Ranked nanobody variants against a helix-destabilizing protein

The target is the helix-destabilizing protein from Gammaproteobacteria.

Target sequence: MIRALVTGTLHNDPQARTSQNGKPFTTGKLKADATENGIVWVSLIGFQETGERLAALKAGQAISISGRAKLTAWLDKAGDPQAGLDVVIDELVTLRPKPKPKTEPAQAGFDDELTI

Starting nanobody, numbered sequentially along the chain: EVQLVESGGGLVQPGGSLRLSCAASRFTLEYLLMYWVRQAPGKGLEWVSEINVVSGRTKYPDSVKGRFTISRDNAKNTLYLQMNSLRPEDTAVYYCAAIVQPIDGHGFDNLSEYRGQGTLVTVSS

The predicted pose of the binder on its target:
């Protein structure tokens, strides 16, 4: 078994789904920046609590996930080889965006340290 | 040609125990989730246990927690449900089910899901 830790951004809104036997699960797609190699696409599936947490997220959110990984390879419609990673997640953490620049307050009762 | 075959059902008195088995053909591929559901007469499907085949985490609804134990023997590709302290309301057809990914597939958009034919459990005096 291969386990992976992957950080990236959600490519689309995760899809909460129900199996034909009534079992809830969530699928998603993570865009991982592989720097020199461009983007690695990571397919996600979550069950139980991790499925619920994944379903609450939106496209563009940065997350870190871990779970069982499968290396996949296929030919696309043009016949070019493609590779990806399929991960059954068992841990998920959202990453916080950077704080925004402070706007000019008209009435200063708000402390900027509360935004960090 | 994936098949899930349940066995071990039968008639048992209240307070008794049964062990259900689910033999899985071709589940040497990529199993993602394995679980048991039941259907009491005139009712819908109710899940009663699941095991994440990656983490080994188990889950149970409150109705069976502490009485039922799901386990998996990876070497035999067999799923088990140990049912203890059985009650009349546990009477149902019990189904083994699995969500699988094809060996040469990629992504999770087109998962396969399988459910067996079921095994009847009757809890009665």
């Amino acid at each position: 078994m291969i386990r992976a830790l992957v950080t990236g951004t959600l490519h689309n809104d995760p899809q909460a789904r129900t199996s034909q036997n009534g079992k809830p699960f969530t699928t998603g797609k993570l865009k991982a920046d592989a720097t020199e190699n461009g983007i690695v696409w990571v397919s996600l599936i979550g069950f139980q609590e991790t499925g619920e947490r994944l379903a609450a997220l939106k496209a563009g959110q940065a997350i870190s996930i871990s779970g069982r990984a499968k290396l996949t390879a296929w030919l696309d419609k043009a016949g070019d080889p493609q590779a990806g990673l399929d991960v059954v997640i068992d841990e998920l953490v959202t990453l916080r965006p950077k704080p925004k620049p402070k706007t000019e307050p008209a009435q200063a009762g708000f402390d900027d340290e509360l935004t960090i | 040609e994936v098949q899930l075959v349940e066995s071990g059902g039968g008639l048992v008195q209240p307070g008794g125990s049964l062990r259900l088995s689910c033999a899985a053909s071709r589940f040497t591929l990529e199993y993602l989730l394995m679980y048991w559901v039941r259907q009491a007469p005139g009712k819908g499907l109710e899940w009663v246990s699941e095991i994440n085949v990656v983490s080994g985490r188990t889950k149970y609804p409150d109705s069976v927690k502490g009485r039922f134990t799901i386990s998996r023997d990876n070497a035999k590709n067999t799923l088990y449900l140990q049912m203890n302290s059985l009650r009349p309301e546990d009477t149902a057809v019990y189904y083994c089910a699995a969500i699988v990914q094809p060996i040469d597939g990629h992504g999770f958009d087109n998962l396969s899901e399988y459910r067996g034919q079921g095994t009847l459990v009757t809890v009665s005096s």

Every structure here, and every gain, loss or tie in binding, is computed rather than measured.

1. For the binder replacement p.Glu113Asp, the prediction is improved binding. In CDR3, Glu113 hydrogen bonds to target Ser19 and the backbone of target Gln20. Aspartate keeps the charge and the Ser19 bond, but trades Gln20 for side-chain and backbone hydrogen bonds with target Asn21, so the shorter acid probably suits this turn better. Binder Tyr35 and Arg115 give up their own bonds to Asn21, while binder Ile99 reaches target Lys23 and binder Asp109 gains a salt bridge with target Arg17. This design becomes the incumbent.

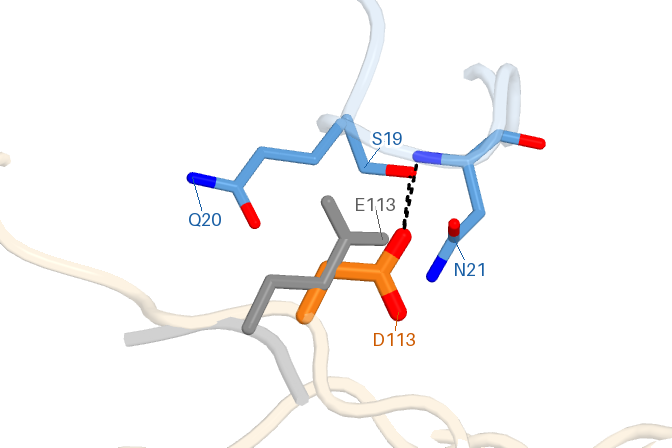
The p.Glu113Asp replacement beside target Ser19, Gln20 and Asn21, with the old side chain gray, the new one orange and target residues blue. Dashes in these pictures mark polar contacts in a single prediction; the text follows the consensus of the predictions, so the two can differ.

2. The p.Pro102Gln design has modelled binding on par with the incumbent's. Both proline and glutamine at this CDR3 position hydrogen bond to target Lys70 through the backbone, which may be why losing the rigid ring matters little. Pro102 stays.

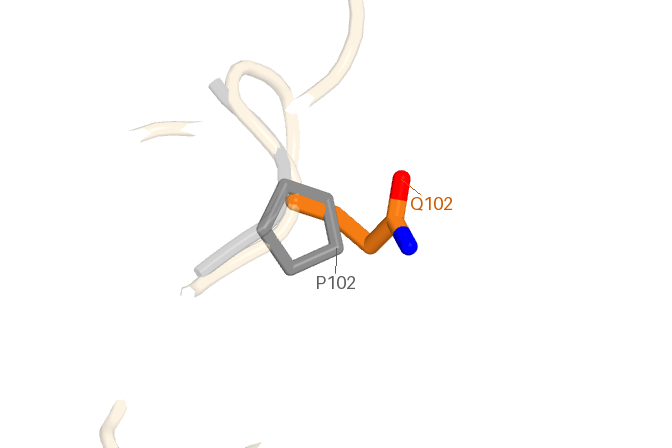
The p.Pro102Gln replacement, with no target residue near enough to draw.

3. With p.Val54Ser, predicted binding is enhanced. Val54 in CDR2 rests against target Arg68, Val88 and Asp90. Serine still touches Val88, hydrogen bonds to the backbones of Arg68 and Val88, and bonds through its own backbone to target Arg3. Neighboring binder Ser55 takes up the Asp90 contact. A small polar residue seems to fit against these strands more easily than a branched hydrophobic one. Ser54 joins Asp113 in the incumbent.

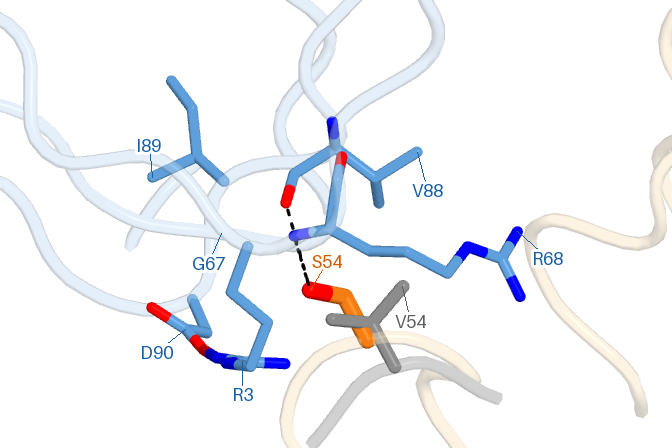
The p.Val54Ser replacement among target Arg3, Arg68, Val88 and Asp90.

4. The computed affinity of p.Leu111Arg is lower than the incumbent's. Leu111 in CDR3 lies against target Phe25. Arginine keeps that contact but brings a positive charge close to target Arg17, and binder Asp109 loses its salt bridge to that residue, so repulsion is a plausible cause. Binder Gln101 also loses its hydrogen bonds to target Lys70 and Asp86. Gains elsewhere, including a salt bridge from binder Glu30 to target Lys70, evidently do not compensate. Leu111 is retained.

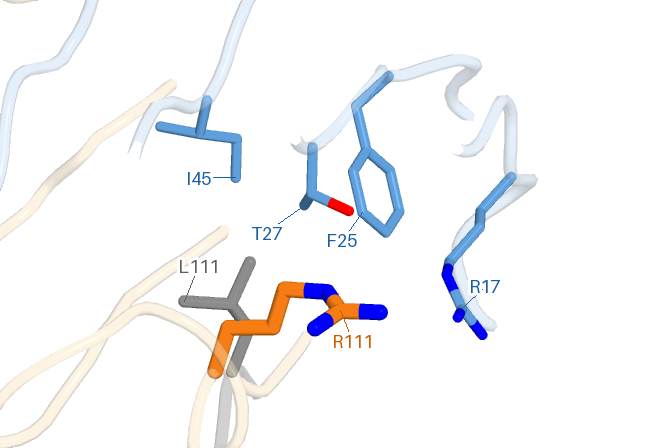
The p.Leu111Arg replacement with target Arg17, Phe25, Thr27 and Ile45.

5. Set against the incumbent, p.Leu32Asp comes out far behind in predicted affinity. Leu32 in CDR1 sits against the ring of target Phe47, whereas aspartate leaves that ring and only grazes target Arg68. The likely cost is the lost hydrophobic contact, perhaps compounded by placing a strongly hydrated carboxylate near a nonpolar surface. Binder Arg115 regains a hydrogen bond to target Asn21, but the replacement is dropped.

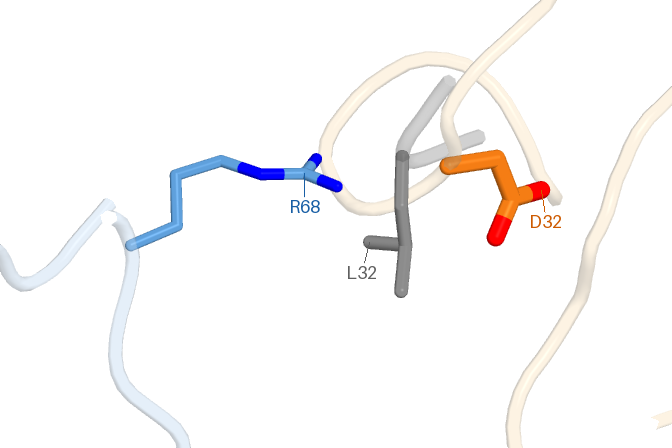
The p.Leu32Asp replacement near target Arg68, with the old binder superimposed on the new pose.

6. The p.Gly105Tyr design and the incumbent are expected to bind about equally. This CDR3 position hydrogen bonds to target Lys70 through its backbone before and after. There is apparently room for the aromatic ring, but it finds no partner of its own, and glycine remains.

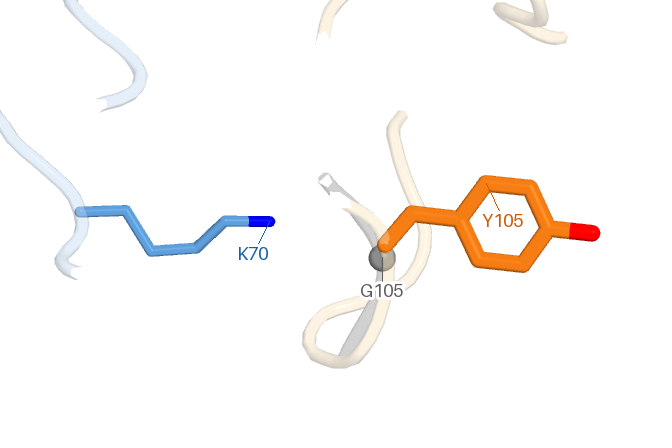
The p.Gly105Tyr replacement beside target Lys70.

7. Modelling p.Asn52Ile gives improved binding. Asn52 in CDR2 only brushes target Phe47, Gln48, Val88 and Ile89, while isoleucine settles against Phe47 and Gln48. A hydrophobic side chain presumably covers the aromatic ring better than an amide can. The surroundings adjust too: binder Glu30 adds a salt bridge with target Lys70, binder Arg115 touches target Asn21, and binder Ser54 exchanges its hydrogen bonds for packing against target Arg68. The incumbent now carries Ile52, Ser54 and Asp113.

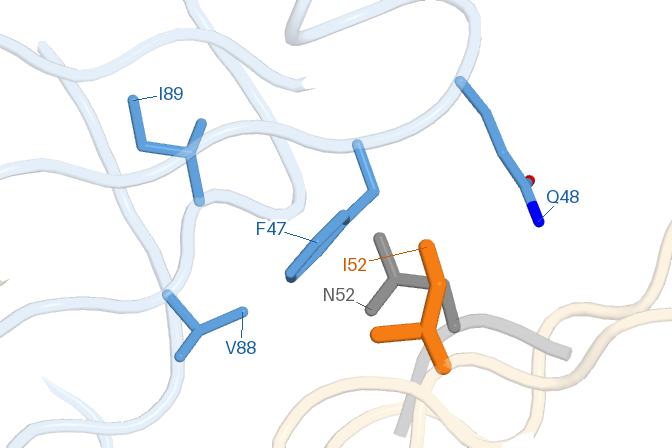
The p.Asn52Ile replacement with target Phe47, Gln48, Val88 and Ile89.

8. For p.Gly105Ser, computed binding is level with the incumbent's. The backbone bond to target Lys70 persists, and binder Phe108 picks up contact with target Val88. Binder Gln101 loses its hydrogen bonds to target Lys70 and Asp86 with no evident penalty, which suggests that their loss alone does not explain design 4. The serine is not adopted.

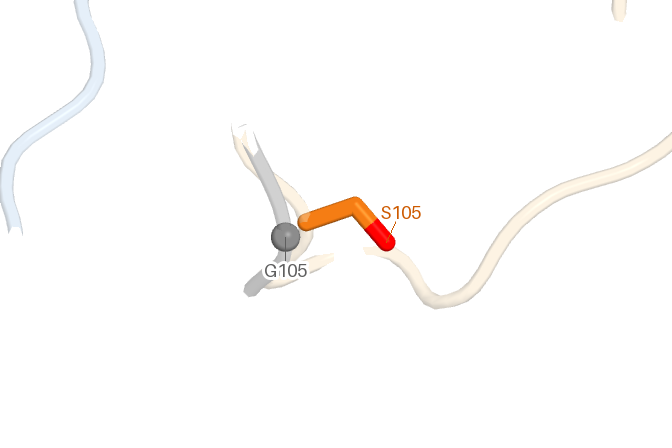
The p.Gly105Ser replacement, with no target residue within drawing range.

9. With p.Ile103Leu, predicted binding is preserved. Ile103 in CDR3 makes only marginal contact with target Lys70. With leucine, the backbone here hydrogen bonds to that lysine, while binder Gly105 stops doing so. The bond effectively moves along the loop, which looks like an even trade. Ile103 stays.

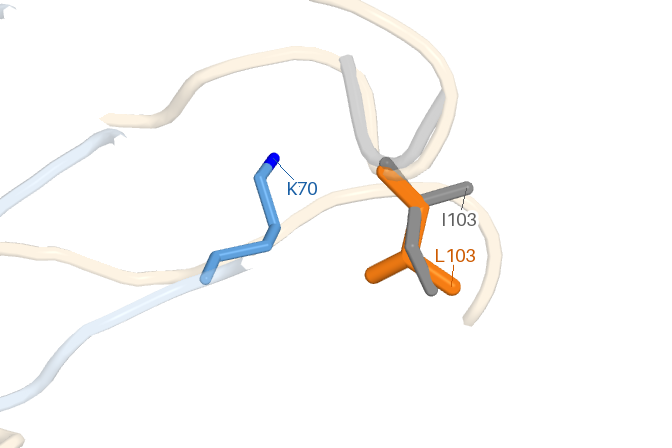
The p.Ile103Leu replacement next to target Lys70.

10. The modelled affinity of p.Thr28Gly is about the same as the incumbent's. Neither residue at this CDR1 position keeps a lasting contact with the target, so removing the side chain has little to disturb at the interface. The incumbent is unchanged.

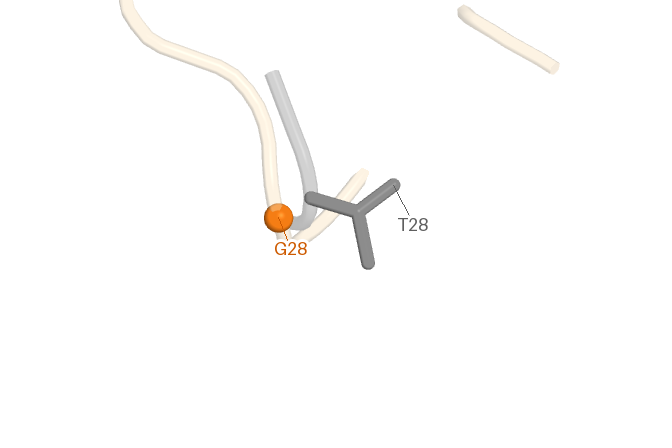
The p.Thr28Gly replacement, with no target residue close enough to show.

11. Against the incumbent, p.Leu33Phe comes out even in predicted affinity. Leucine and phenylalanine at this CDR1 position both lie against target Lys23 and Phe47. The larger side chain reaches no new partner, and packing lapses between binder Glu50 and target Gln48 and between binder Arg115 and target Asn21. Either hydrophobic residue appears adequate, and Leu33 is kept.

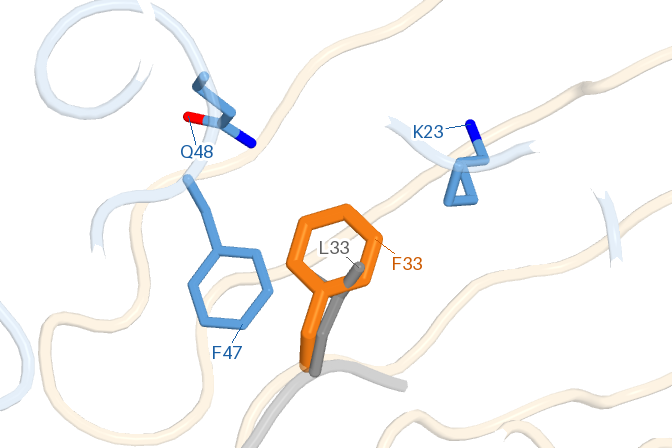
The p.Leu33Phe replacement with target Lys23, Phe47 and Gln48.

12. The p.Lys59Asn design and the incumbent are predicted to bind alike. Lys59 in CDR2 leans on target Gln48, as does the shorter, neutral asparagine. The lysine has no salt bridge to the target, which may explain why its charge is dispensable. The replacement is not carried forward.

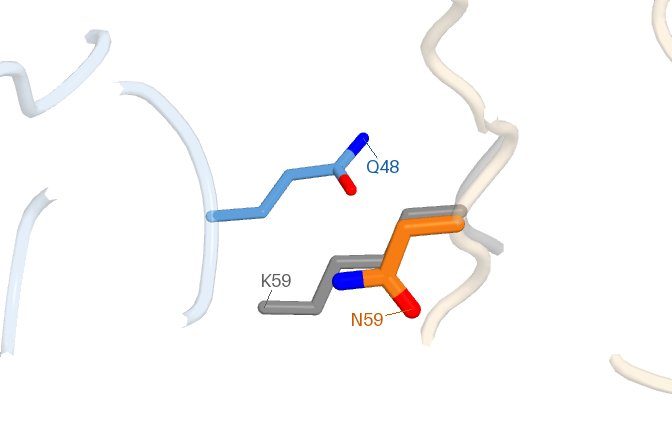
The p.Lys59Asn replacement beside target Gln48.

13. For p.Ser54Met, the prediction is impaired binding. Serine and methionine both rest against target Arg68, so the contacts do not explain the drop. Since serine also outranks valine here, a reasonable inference is that this spot prefers something small and polar. Ser54 remains.

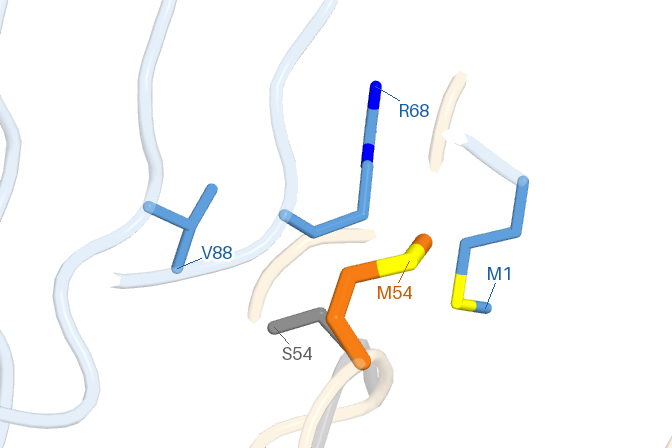
The p.Ser54Met replacement among target Met1, Arg68 and Val88.

14. The p.Lys59Gln design has computed binding on par with the incumbent's. Glutamine maintains the lysine's contact with target Gln48, just as asparagine does, adding to the impression that this position is undemanding about length and positive charge. Lys59 stays.

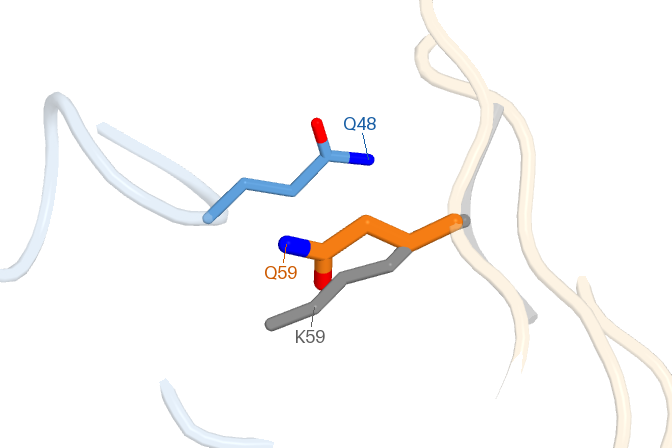
The p.Lys59Gln replacement beside target Gln48.

15. With p.Phe108Ile, predicted binding is diminished. Phe108 in CDR3 spreads across target strand residues Ser43, Leu44, Ile45, Asp86 and Val87, and its backbone hydrogen bonds to target Arg17. Isoleucine reaches only target Thr27 and Ile45. The backbone bond disappears, along with the salt bridge from binder Asp109 to Arg17, although binder Leu111 gains contact with Ile45. Hydrophobicity alone seems insufficient, probably because a branched aliphatic side chain cannot cover the same surface as a broad, flat ring. Phe108 is retained.

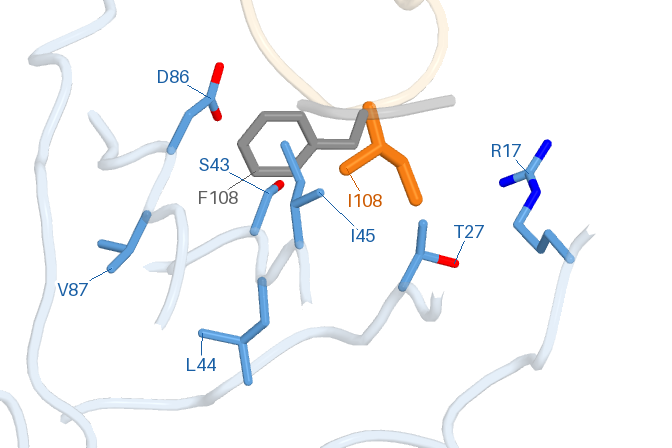
The p.Phe108Ile replacement with target Arg17, Thr27, Ser43, Leu44, Ile45, Asp86 and Val87.

16. Tried again, now with Ile52 present, p.Gly105Tyr has much the same modelled affinity as the incumbent. The backbone bond to target Lys70 holds. As with serine here, binder Phe108 gains contact with target Val88 while binder Gln101 loses its bonds to target Lys70 and Asp86. The side chain seems to matter little in either background, and Gly105 stays.

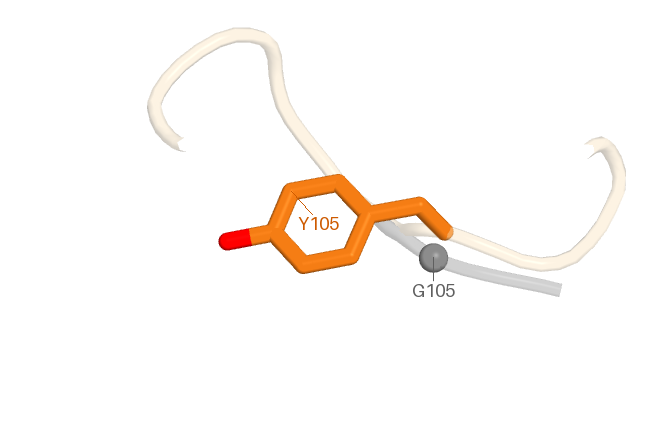
The p.Gly105Tyr replacement, with no target residue near enough to appear.

17. In predicted affinity, p.Gly107Asn comes out even with the incumbent. Asparagine keeps this CDR3 position's backbone hydrogen bond to target Asp86 and adds a bond to target Ser43. Meanwhile, binder Gln101 loses its bond to target Lys70, and binder Asp109 its salt bridge with target Arg17. The gain and losses may cancel, or these polar contacts may each be worth little. Gly107 is kept.

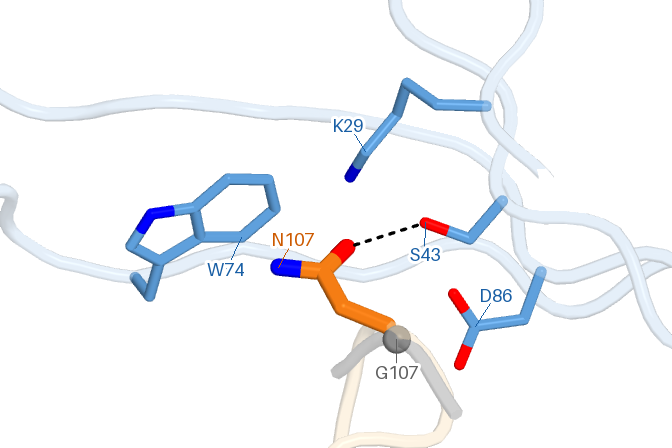
The p.Gly107Asn replacement with target Lys29, Ser43, Trp74 and Asp86.

The best overall is design 7, which combines p.Asn52Ile, p.Val54Ser and p.Glu113Asp. Its predicted binding is far better than the starting nanobody's, and its interface is modelled with confidence.

Final sequence: EVQLVESGGGLVQPGGSLRLSCAASRFTLEYLLMYWVRQAPGKGLEWVSEIIVSSGRTKYPDSVKGRFTISRDNAKNTLYLQMNSLRPEDTAVYYCAAIVQPIDGHGFDNLSDYRGQGTLVTVSS

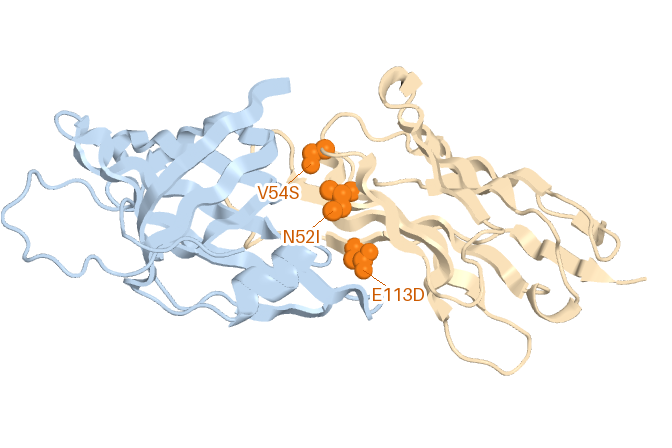
The whole final complex, with the target pale blue, the binder pale orange and the side chains that differ from the start as orange spheres.

Against this target, the predictions favor hydrophobic cover for target Phe47: leucine at binder position 32, isoleucine at 52, and leucine or phenylalanine at 33. In CDR3 they favor an aromatic ring at 108, over the target strands bearing Ile45 and Val87, and leucine at 111 against target Phe25.

Among polar residues, they favor a small serine at binder position 54, beside target Arg68, and the shorter acid, aspartate, at 113, facing target Ser19 and Asn21. The final model also pairs binder Glu30 with target Arg68 and Lys70, and binder Glu50 with target Lys23, though no replacement tests those acids. Binder positions 28, 59, 102, 103, 105 and 107 tolerate the residues tried without benefiting from them.

The predictions argue most strongly against an acid at binder position 32. They also disfavor a positive charge at 111 near target Arg17, exchanging the ring at 108 for a smaller branched side chain, and hydrophobic bulk at 54.